The target is an archaeal 4-vinyl reductase (4VR) domain-containing protein.

Target sequence: MKKKEKVEFSPEQGEIVVMGQRGVLLDIVSCCEKLDEMLGTGAEVVVHHMWYGYGCQLLKNLTEKIGDAEKGKVLEELAKINAEMGLGVLNFTIIGKKRPYVEITVKNPPFKKIKGSVKRCITSLWAGIFSEYFQKQMVCEESHYDQKTDTFTFTLRQT

Starting binder sequence: SFLAAVLAGADPDALAEAAAEELGDDGILVTYLSSGTAVVAYRDDDDDDDDDDDDADNVRVVTFKSAEDAEDFVERHLP

Co-folded model of the target and the binder:
């Protein structure tokens, strides 16, 4: 069931490649906690721009590998790749075509307490991905983590 | 929401009701599942011959094995 255009590990080369780009594994919580400590609420702005841009680039890279003519396949691969990146099991609904609205659920997210700038990492990543997909600016409108179901739900809408 | 209903394994009538609540002017929902399966909900005026008169009665829900098949369906059959 392994697919191309995904996360590749080459330990002998000291390499991790994510969607054709050289990557590294980082403890996102530790990084975000330090940013929250240093910048307070300003950390979320920094994190937003970083992860939004990364989301845009991920979608661009995947689209280049798959091809513009196969847009349905791009979304299918995004749903599968989310788990390979360690972000939990993703399901989503796109509502409408002209003014898209997206509802997203992530089961088993990597952190049980999704708060502060860690929350912004997740929501901004997908805002970037869908902004690039639709060629329209998308933003996270609402988000909620439900401990009973271990599910993080958030919505994106066009600005 | 429609997404929650799909994930819960709701029956066809419950899915149509959930979709009816969220179908707007564009008249379409597409759910993408981690399995690769996609579920499309839309209003189908051709069902008028069935004499349904509830808000959800003209809502159709179709499951596809892939997002590509769902997108092809949407492009061919929906404006």
């Amino acid at each position: 069931m392994k697919k191309k255009e995904k996360v590749e590990f080459s330990p002998e080369q000291g390499e991790i490649v994510v969607m054709g780009q050289r990557g590294v594994l980082l403890d996102i919580v530790s990084c975000c906690e330090k940013l929250d400590e240093m910048l307070g609420t300003g950390a979320e702005v920094v994190v937003h721009h970083m992860w939004y841009g990364y989301g845009c680039q991920l979608l661009k890279n995947l689209t280049e590998k798959i091809g513009d003519a196969e847009k349905g396949k791009v979304l299918e691969e995004l749903a599968k790749i989310n788990a390979e990146m360690g972000l939990g099991v993703l399901n989503f609904t796109i509502i409408g075509k002209k003014r898209p609205y997206v509802e997203i659920t992530v089961k088993n997210p990597p952190f049980k307490k999704i708060k502060g700038s860690v929350k912004r990492c997740i929501t901004s990543l997908w805002a970037g991905i869908f902004s690039e997909y639709f060629q329209k600016q998308m933003v996270c409108e609402e988000s909620h983590y439900d401990q009973k179901t271990d599910t993080f739900t958030f919505t994106l809408r066009q600005t | 929401s429609f997404l929650a209903a799909v994930l819960a394994g709701a029956d066809p009538d419950a899915l149509a009701e959930a979709a009816a609540e969220e179908l707007g002017d564009d008249g379409i929902l597409v759910t993408y599942l981690s399995s690769g399966t996609a579920v499309v909900a839309y209003r189908d005026d051709d069902d008028d011959d069935d004499d349904d008169d509830d808000d959800a009665d003209n809502v159709r829900v179709v499951t596809f094995k892939s997002a590509e098949d769902a997108e092809d369906f949407v492009e061919r059959h929906l404006p």

Nothing here is measured: every structure and every effect on binding is a model's prediction.

Step 1. In the binder, helix residue Leu7 packs against the target's Asn91 and Thr105, while strand residue Tyr32 lies against its Leu75, Phe92 and Ile94. Do L7F and Y32W together increase predicted binding, decrease it or leave it unchanged?

Result: Decreased, sharply. No reliable complex emerges, so the starting sequence remains the working design. Either larger side chain could crowd the interface.

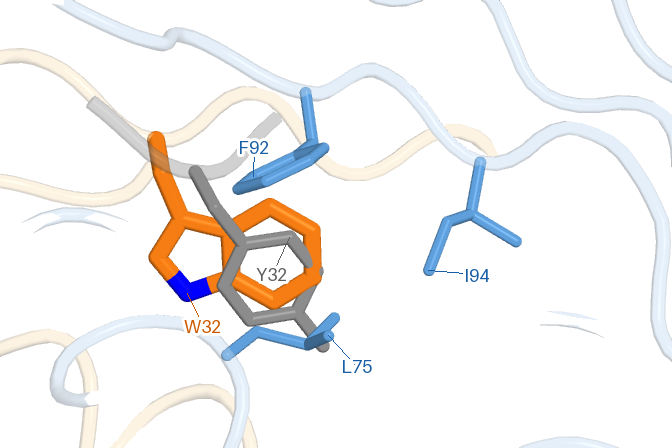
Y32W beside the target's Leu75, Phe92 and Ile94, with the old side chain gray, the new one orange and target residues blue. In every panel, a dashed line is a polar contact in that particular model; the text counts only contacts that most of the models share.

Step 2. The binder's Leu3 contacts the target's Asn91, Phe92, Glu103, Ile104 and Thr105, and Gly36 grazes its Glu76 and Lys80. Is the variant with L3E, Y32F and G36S predicted to be better, worse or tied?

Result: Far worse, with no dependable placement. Putting a negative charge near the target's Glu103 is a plausible cause, though the other replacements may contribute.

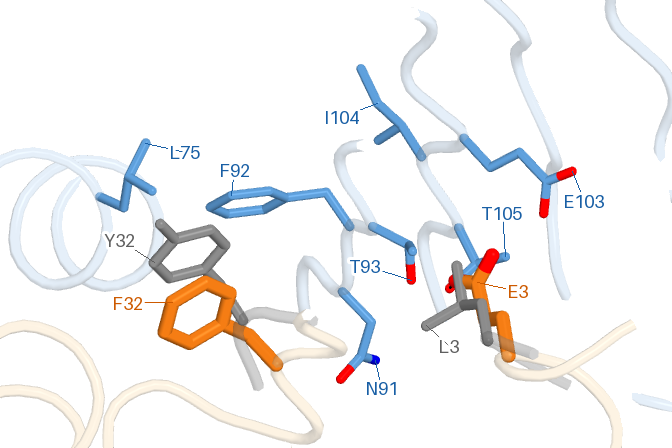
L3E and Y32F with target residues including Leu75, Phe92 and Glu103.

Step 3. On the binder's first strand, Val30 pairs backbones with the target's Ile94, and Leu33 rests on its Asn91. Should V30L, L33Y and G36W together bind worse than the working design?

Result: Yes, much worse in the prediction, which finds no convincing arrangement. All three add bulk, perhaps more than the fold or interface can hold.

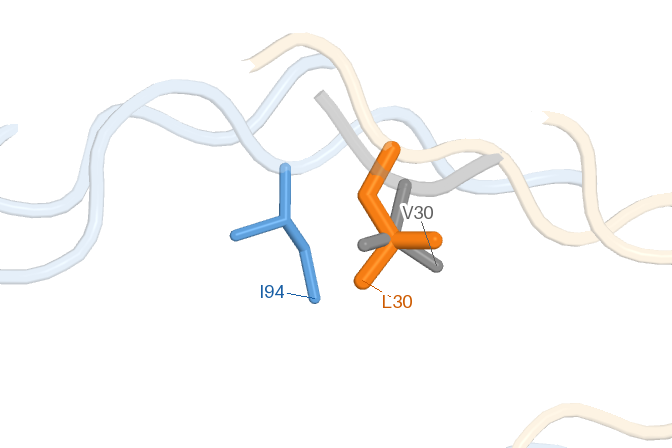
V30L beside the target's Ile94.

Step 4. The binder's loop residue Asp26 only brushes the target's Lys98, while Ile28 hydrogen-bonds to the backbone of its Gly96 and packs against its Lys97. True or false: D26E with I28V strengthens predicted binding?

Result: True, and this becomes the working design. Glu26 lies along the target's Gly96 to Lys98 and hydrogen-bonds to the backbone of its Lys97, Lys98 and Arg99. Val28 keeps the backbone bond, and the binder's Glu22 now touches the target's Ile95. An acid suits this positively charged loop, but neither replacement can be credited alone.

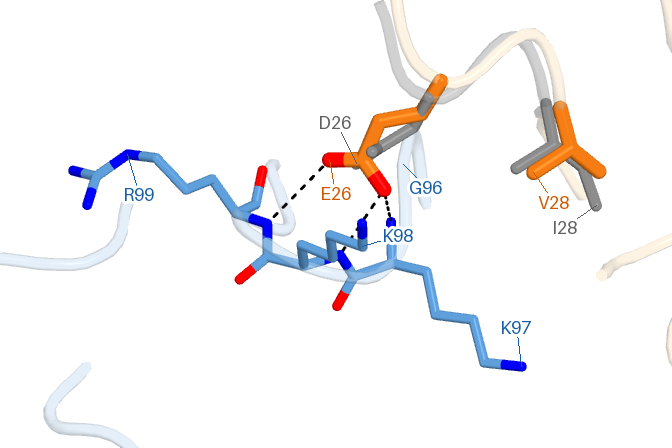
D26E and I28V beside the target's Gly96 to Arg99.

Step 5. Is modelled binding impaired by L33A, which trims the binder leucine resting on the target's Asn91?

Result: Yes, severely. The binder no longer docks reliably. The leucine's bulk probably supports the interface, the binder's own fold, or both.

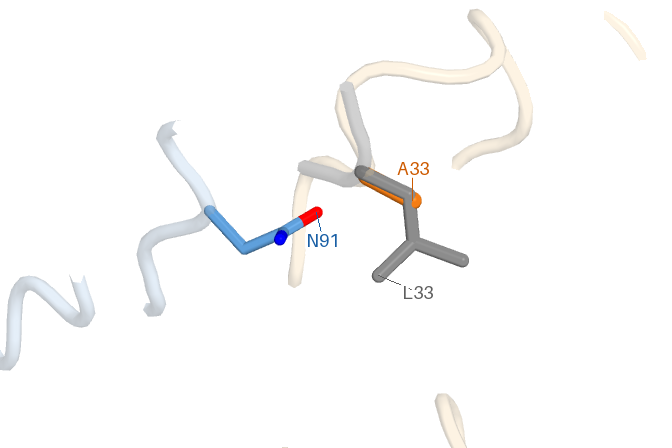
L33A beside the target's Asn91.

Step 6. The binder's Leu3 reaches across the target's strands, from Asn91 to Thr105. Does L3M raise, lower or preserve predicted binding?

Result: It roughly preserves it, and the working design stays. Met3 still touches the target's Asn91, Phe92 and Thr105, although the binder's Ser1 and Leu7 lose their contacts. Another flexible hydrophobic side chain seems adequate here.

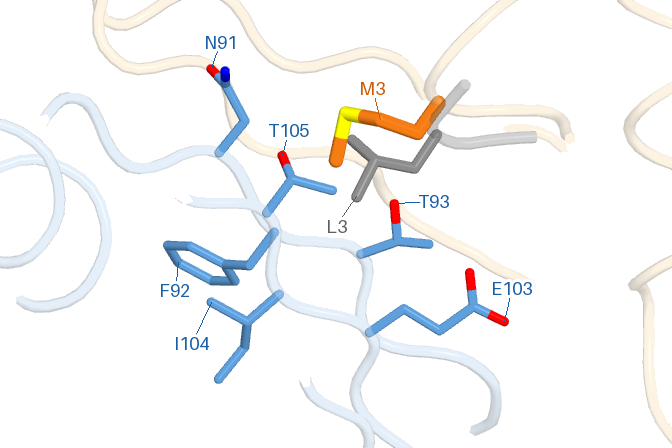
L3M with target residues including Asn91, Phe92 and Thr105.

Step 7. The binder's Ser34, just past the first strand, hydrogen-bonds through its backbone to the target's Asn91. Is S34A expected to be better, worse or a tie?

Result: A tie, so serine stays. Ala34 makes the same bond, suggesting the hydroxyl is dispensable. The binder's Glu22 leaves the target's Ile95 at no evident cost.

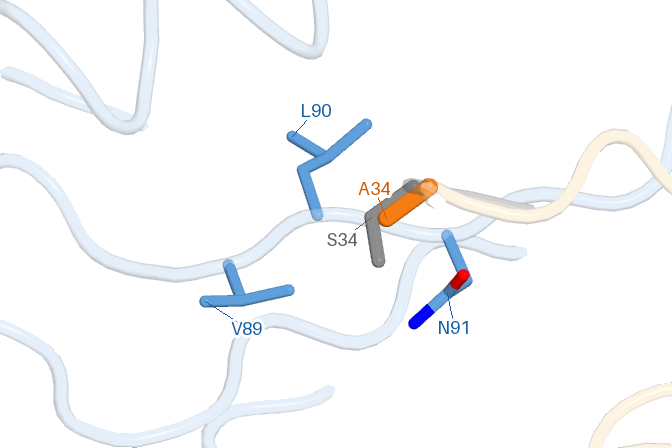
S34A beside the target's Val89, Leu90 and Asn91.

Step 8. The binder's loop residue Ser66 makes only glancing contact with the target's Glu76. Should S66N bind worse than the working design?

Result: No, the prediction is about the same, and it is not adopted. Asn66 remains just as peripheral, which probably explains the indifference.

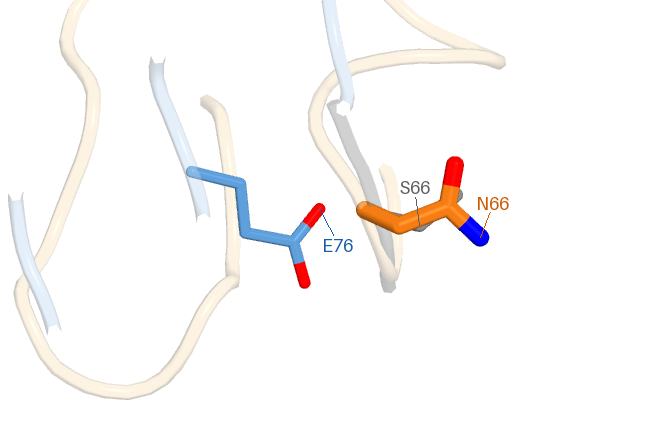
S66N near the target's Glu76.

Step 9. The binder's Glu22 touches the target's Ile95 near the like-charged Glu103, and Leu29 packs on its Thr93 and Ile95. True or false: combining E22D and L29Y with L3M strengthens modelled binding?

Result: False; it gets far weaker, with no trustworthy complex. L3M alone is tolerated, so suspicion falls on the shorter acid, the bulky tyrosine or the combination.

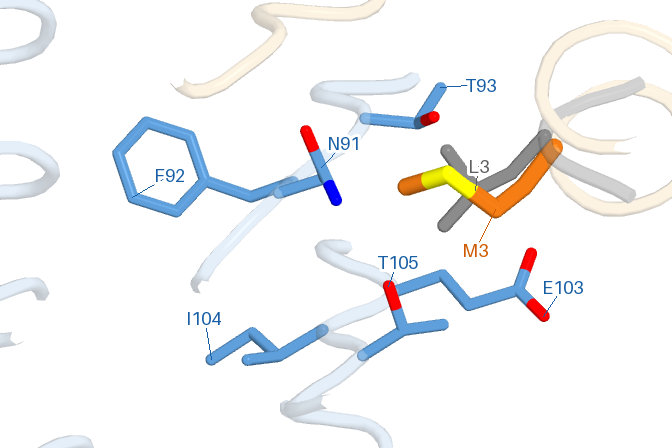
L3M with target residues including Asn91, Phe92 and Glu103.

Step 10. The binder's Tyr32 pairs backbones with the target's Phe92 and packs against its Phe92 and Ile94, while helix residue Glu68 sits near its Glu70. Is predicted binding impaired by Y32E with E68K?

Result: Yes, badly, and no credible placement remains. Burying an acid among hydrophobic residues is the likelier problem, although the lysine is not tested separately.

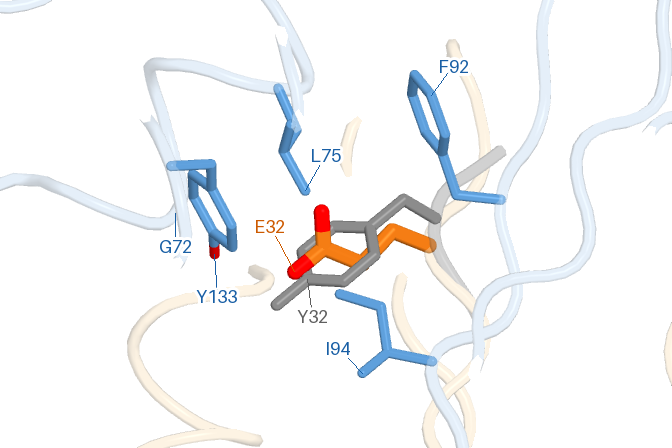
Y32E with target residues including Leu75, Phe92 and Ile94.

Step 11. The binder's Glu68 faces a like charge in the target's Glu70. Does E68Q leave computed binding increased, decreased or unchanged?

Result: Increased, and the replacement joins the working design. Gln68 packs against the target's Glu70 and hydrogen-bonds to the backbone of its Gly72. The neutral amide probably relieves repulsion while keeping a similar reach.

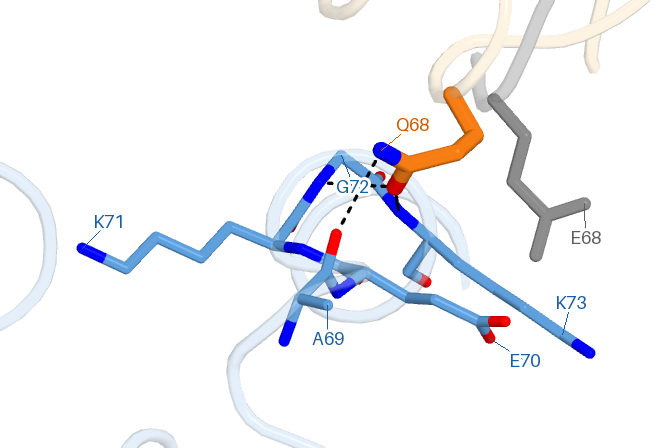
E68Q beside the target's Ala69 to Lys73.

Step 12. The binder's Gly36 skims the target's Glu76, and helix residue Ala67 sits against its Gly72. Is G36K with A67K predicted to be better, worse or tied?

Result: Far worse, without a reliable docking arrangement. Despite the nearby acid, these spots may lack room for long side chains.

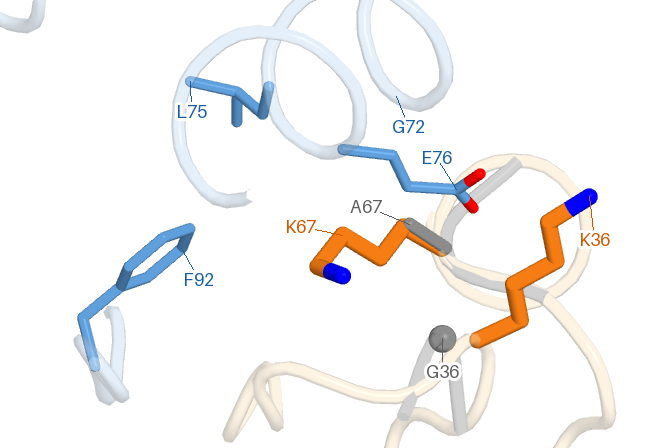
A67K and G36K with the target's Gly72, Leu75, Glu76 and Phe92.

Step 13. The binder's Glu26 hydrogen-bonds to the target's backbone from Lys97 to Arg99. Should E26M bind worse than the working design?

Result: Yes, far worse by prediction. Met26 holds no lasting contact, and the binder's Leu29 loses the target's Thr93. Methionine presumably cannot replace a carboxylate as an acceptor for this loop's backbone amides.

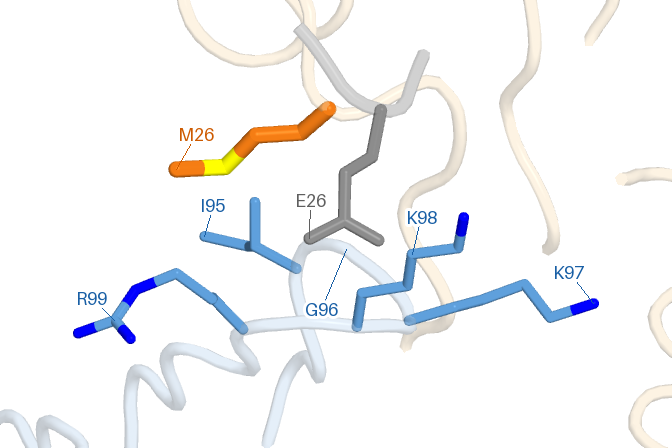
E26M beside the target's Ile95 to Arg99.

Step 14. Pro12, in the binder's second helix, has no consistent contact with the target. True or false: P12E strengthens predicted binding?

Result: False; it is essentially unchanged, and proline stays. Glu12 is likewise clear of the interface.

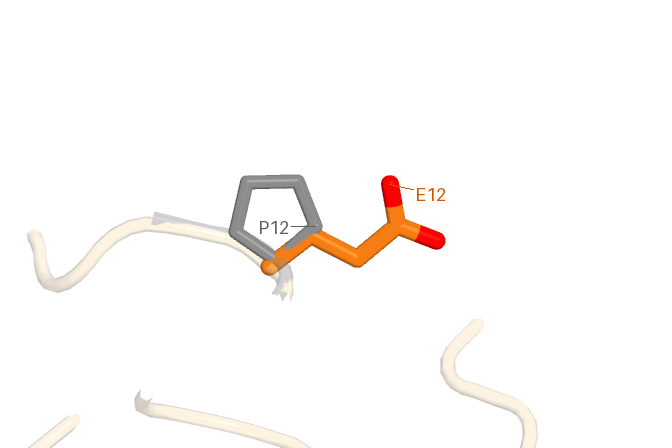
P12E, with no target residue close enough to draw.

Step 15. The binder's Val30 pairs backbones with the target's Ile94. Is modelled binding impaired by V30I?

Result: No, it is preserved, though valine is kept. Ile30 makes the same bond, and both branched side chains suit a strand.

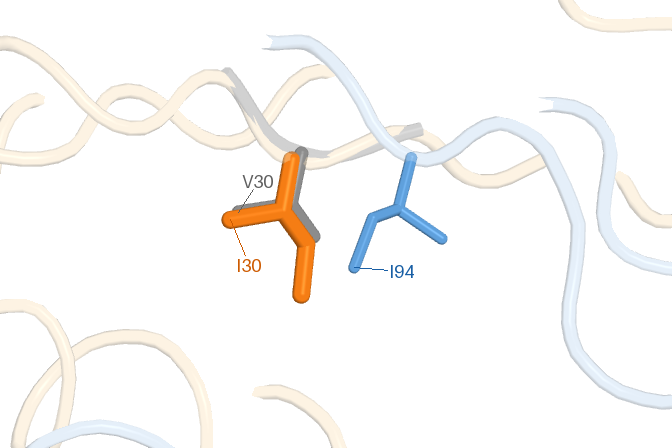
V30I beside the target's Ile94.

Step 16. In the binder, Pro12 is away from the interface, Glu26 holds the target's Lys97 to Arg99, and Gln68 meets its Glu70 and Gly72. Do P12R, E26D and Q68E together raise, lower or preserve predicted binding?

Result: They lower it. Arg12 makes no steady contact and Asp26 retains the glutamate's contacts, but Glu68 again faces the target's Glu70, and the binder's Leu29 loses the target's Thr93. Renewed repulsion fits step 11, though it is not isolated here.

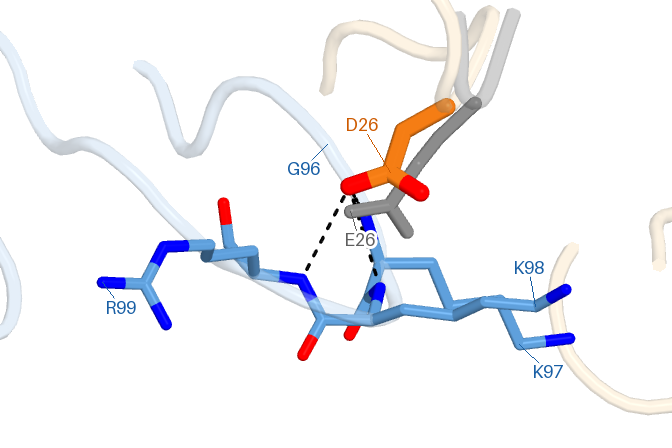
E26D beside the target's Gly96 to Arg99.

Step 17. The binder's Leu29 lies against the target's Thr93 and Ile95. Is L29N expected to be better, worse or a tie?

Result: A tie, so leucine stays. Asn29 touches the same residues, suggesting that hydrophobicity is not essential here. The binder's Gln68 loses its hydrogen bond without an evident penalty.

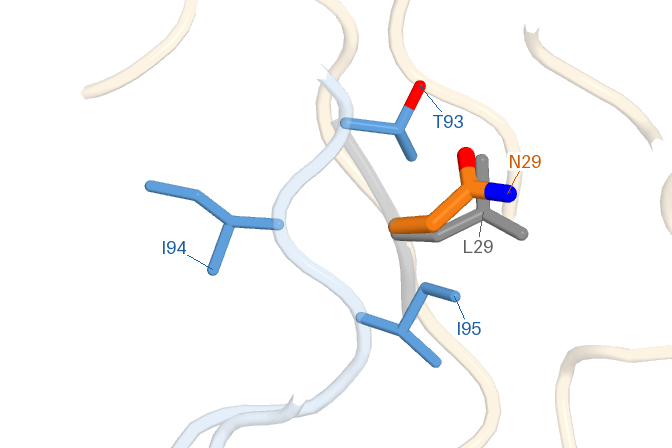
L29N beside the target's Thr93, Ile94 and Ile95.

Step 18. The binder's Thr31 hydrogen-bonds to the target's Thr93, helix residue Glu75 scarcely reaches its Lys97, and Pro12 stands apart. Should P12E, T31S and E75D together bind worse than the working design?

Result: No, they are predicted to bind better, and all are kept. Ser31 retains the hydrogen bond and Asp75 forms a salt bridge with the target's Lys97, while the binder's Leu3 loses the target's Glu103 and Ile104. The salt bridge may explain the gain, but only P12E has been tried alone, to little effect.

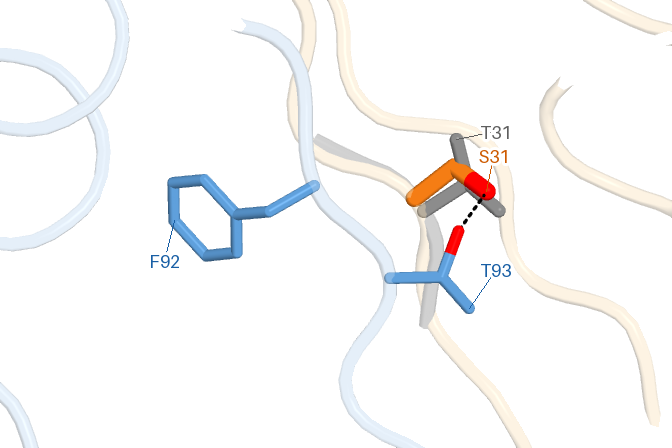
T31S beside the target's Phe92 and Thr93.

The best design carries P12E, D26E, I28V, T31S, E68Q and E75D. It is predicted to bind far better than the start, with a confidently modelled interface.

Final binder sequence: SFLAAVLAGADEDALAEAAAEELGDEGVLVSYLSSGTAVVAYRDDDDDDDDDDDDADNVRVVTFKSAQDAEDFVDRHLP

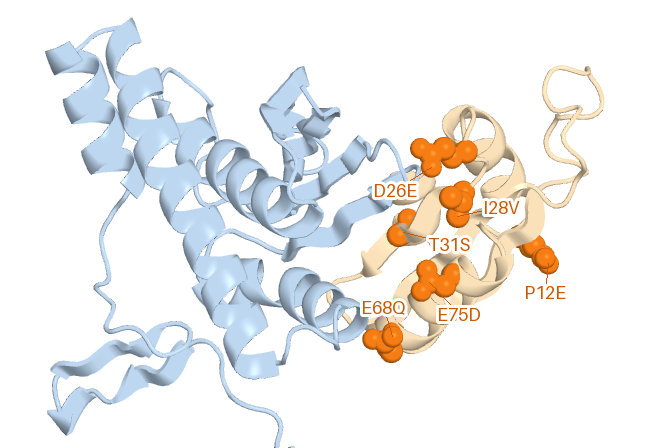
The final complex, with the target pale blue, the binder pale orange and side chains that differ from the start as orange spheres.

What does this target want from a binder? The predictions favor a strand whose positions 28, 30 and 32 pair backbones with the target's Gly96, Ile94 and Phe92. Along it, they favor valine or isoleucine at binder position 30, a small hydroxyl residue at 31, tyrosine at 32 against the target's hydrophobic patch, and leucine at 33. Leucine or methionine serves at binder position 3.

At the edges, the predictions favor an acid at binder position 26 for the target's Lys97 to Arg99 loop, neutral glutamine at 68 near its Glu70, and possibly aspartate at 75 for its Lys97. Binder positions 12, 29, 34 and 66 tolerate some change.

They disfavor methionine at binder position 26, alanine at 33 and an acid at 68. Replacing Tyr32, charging position 3, or enlarging Gly36 or Ala67 also looks risky, though that evidence comes only from combined replacements.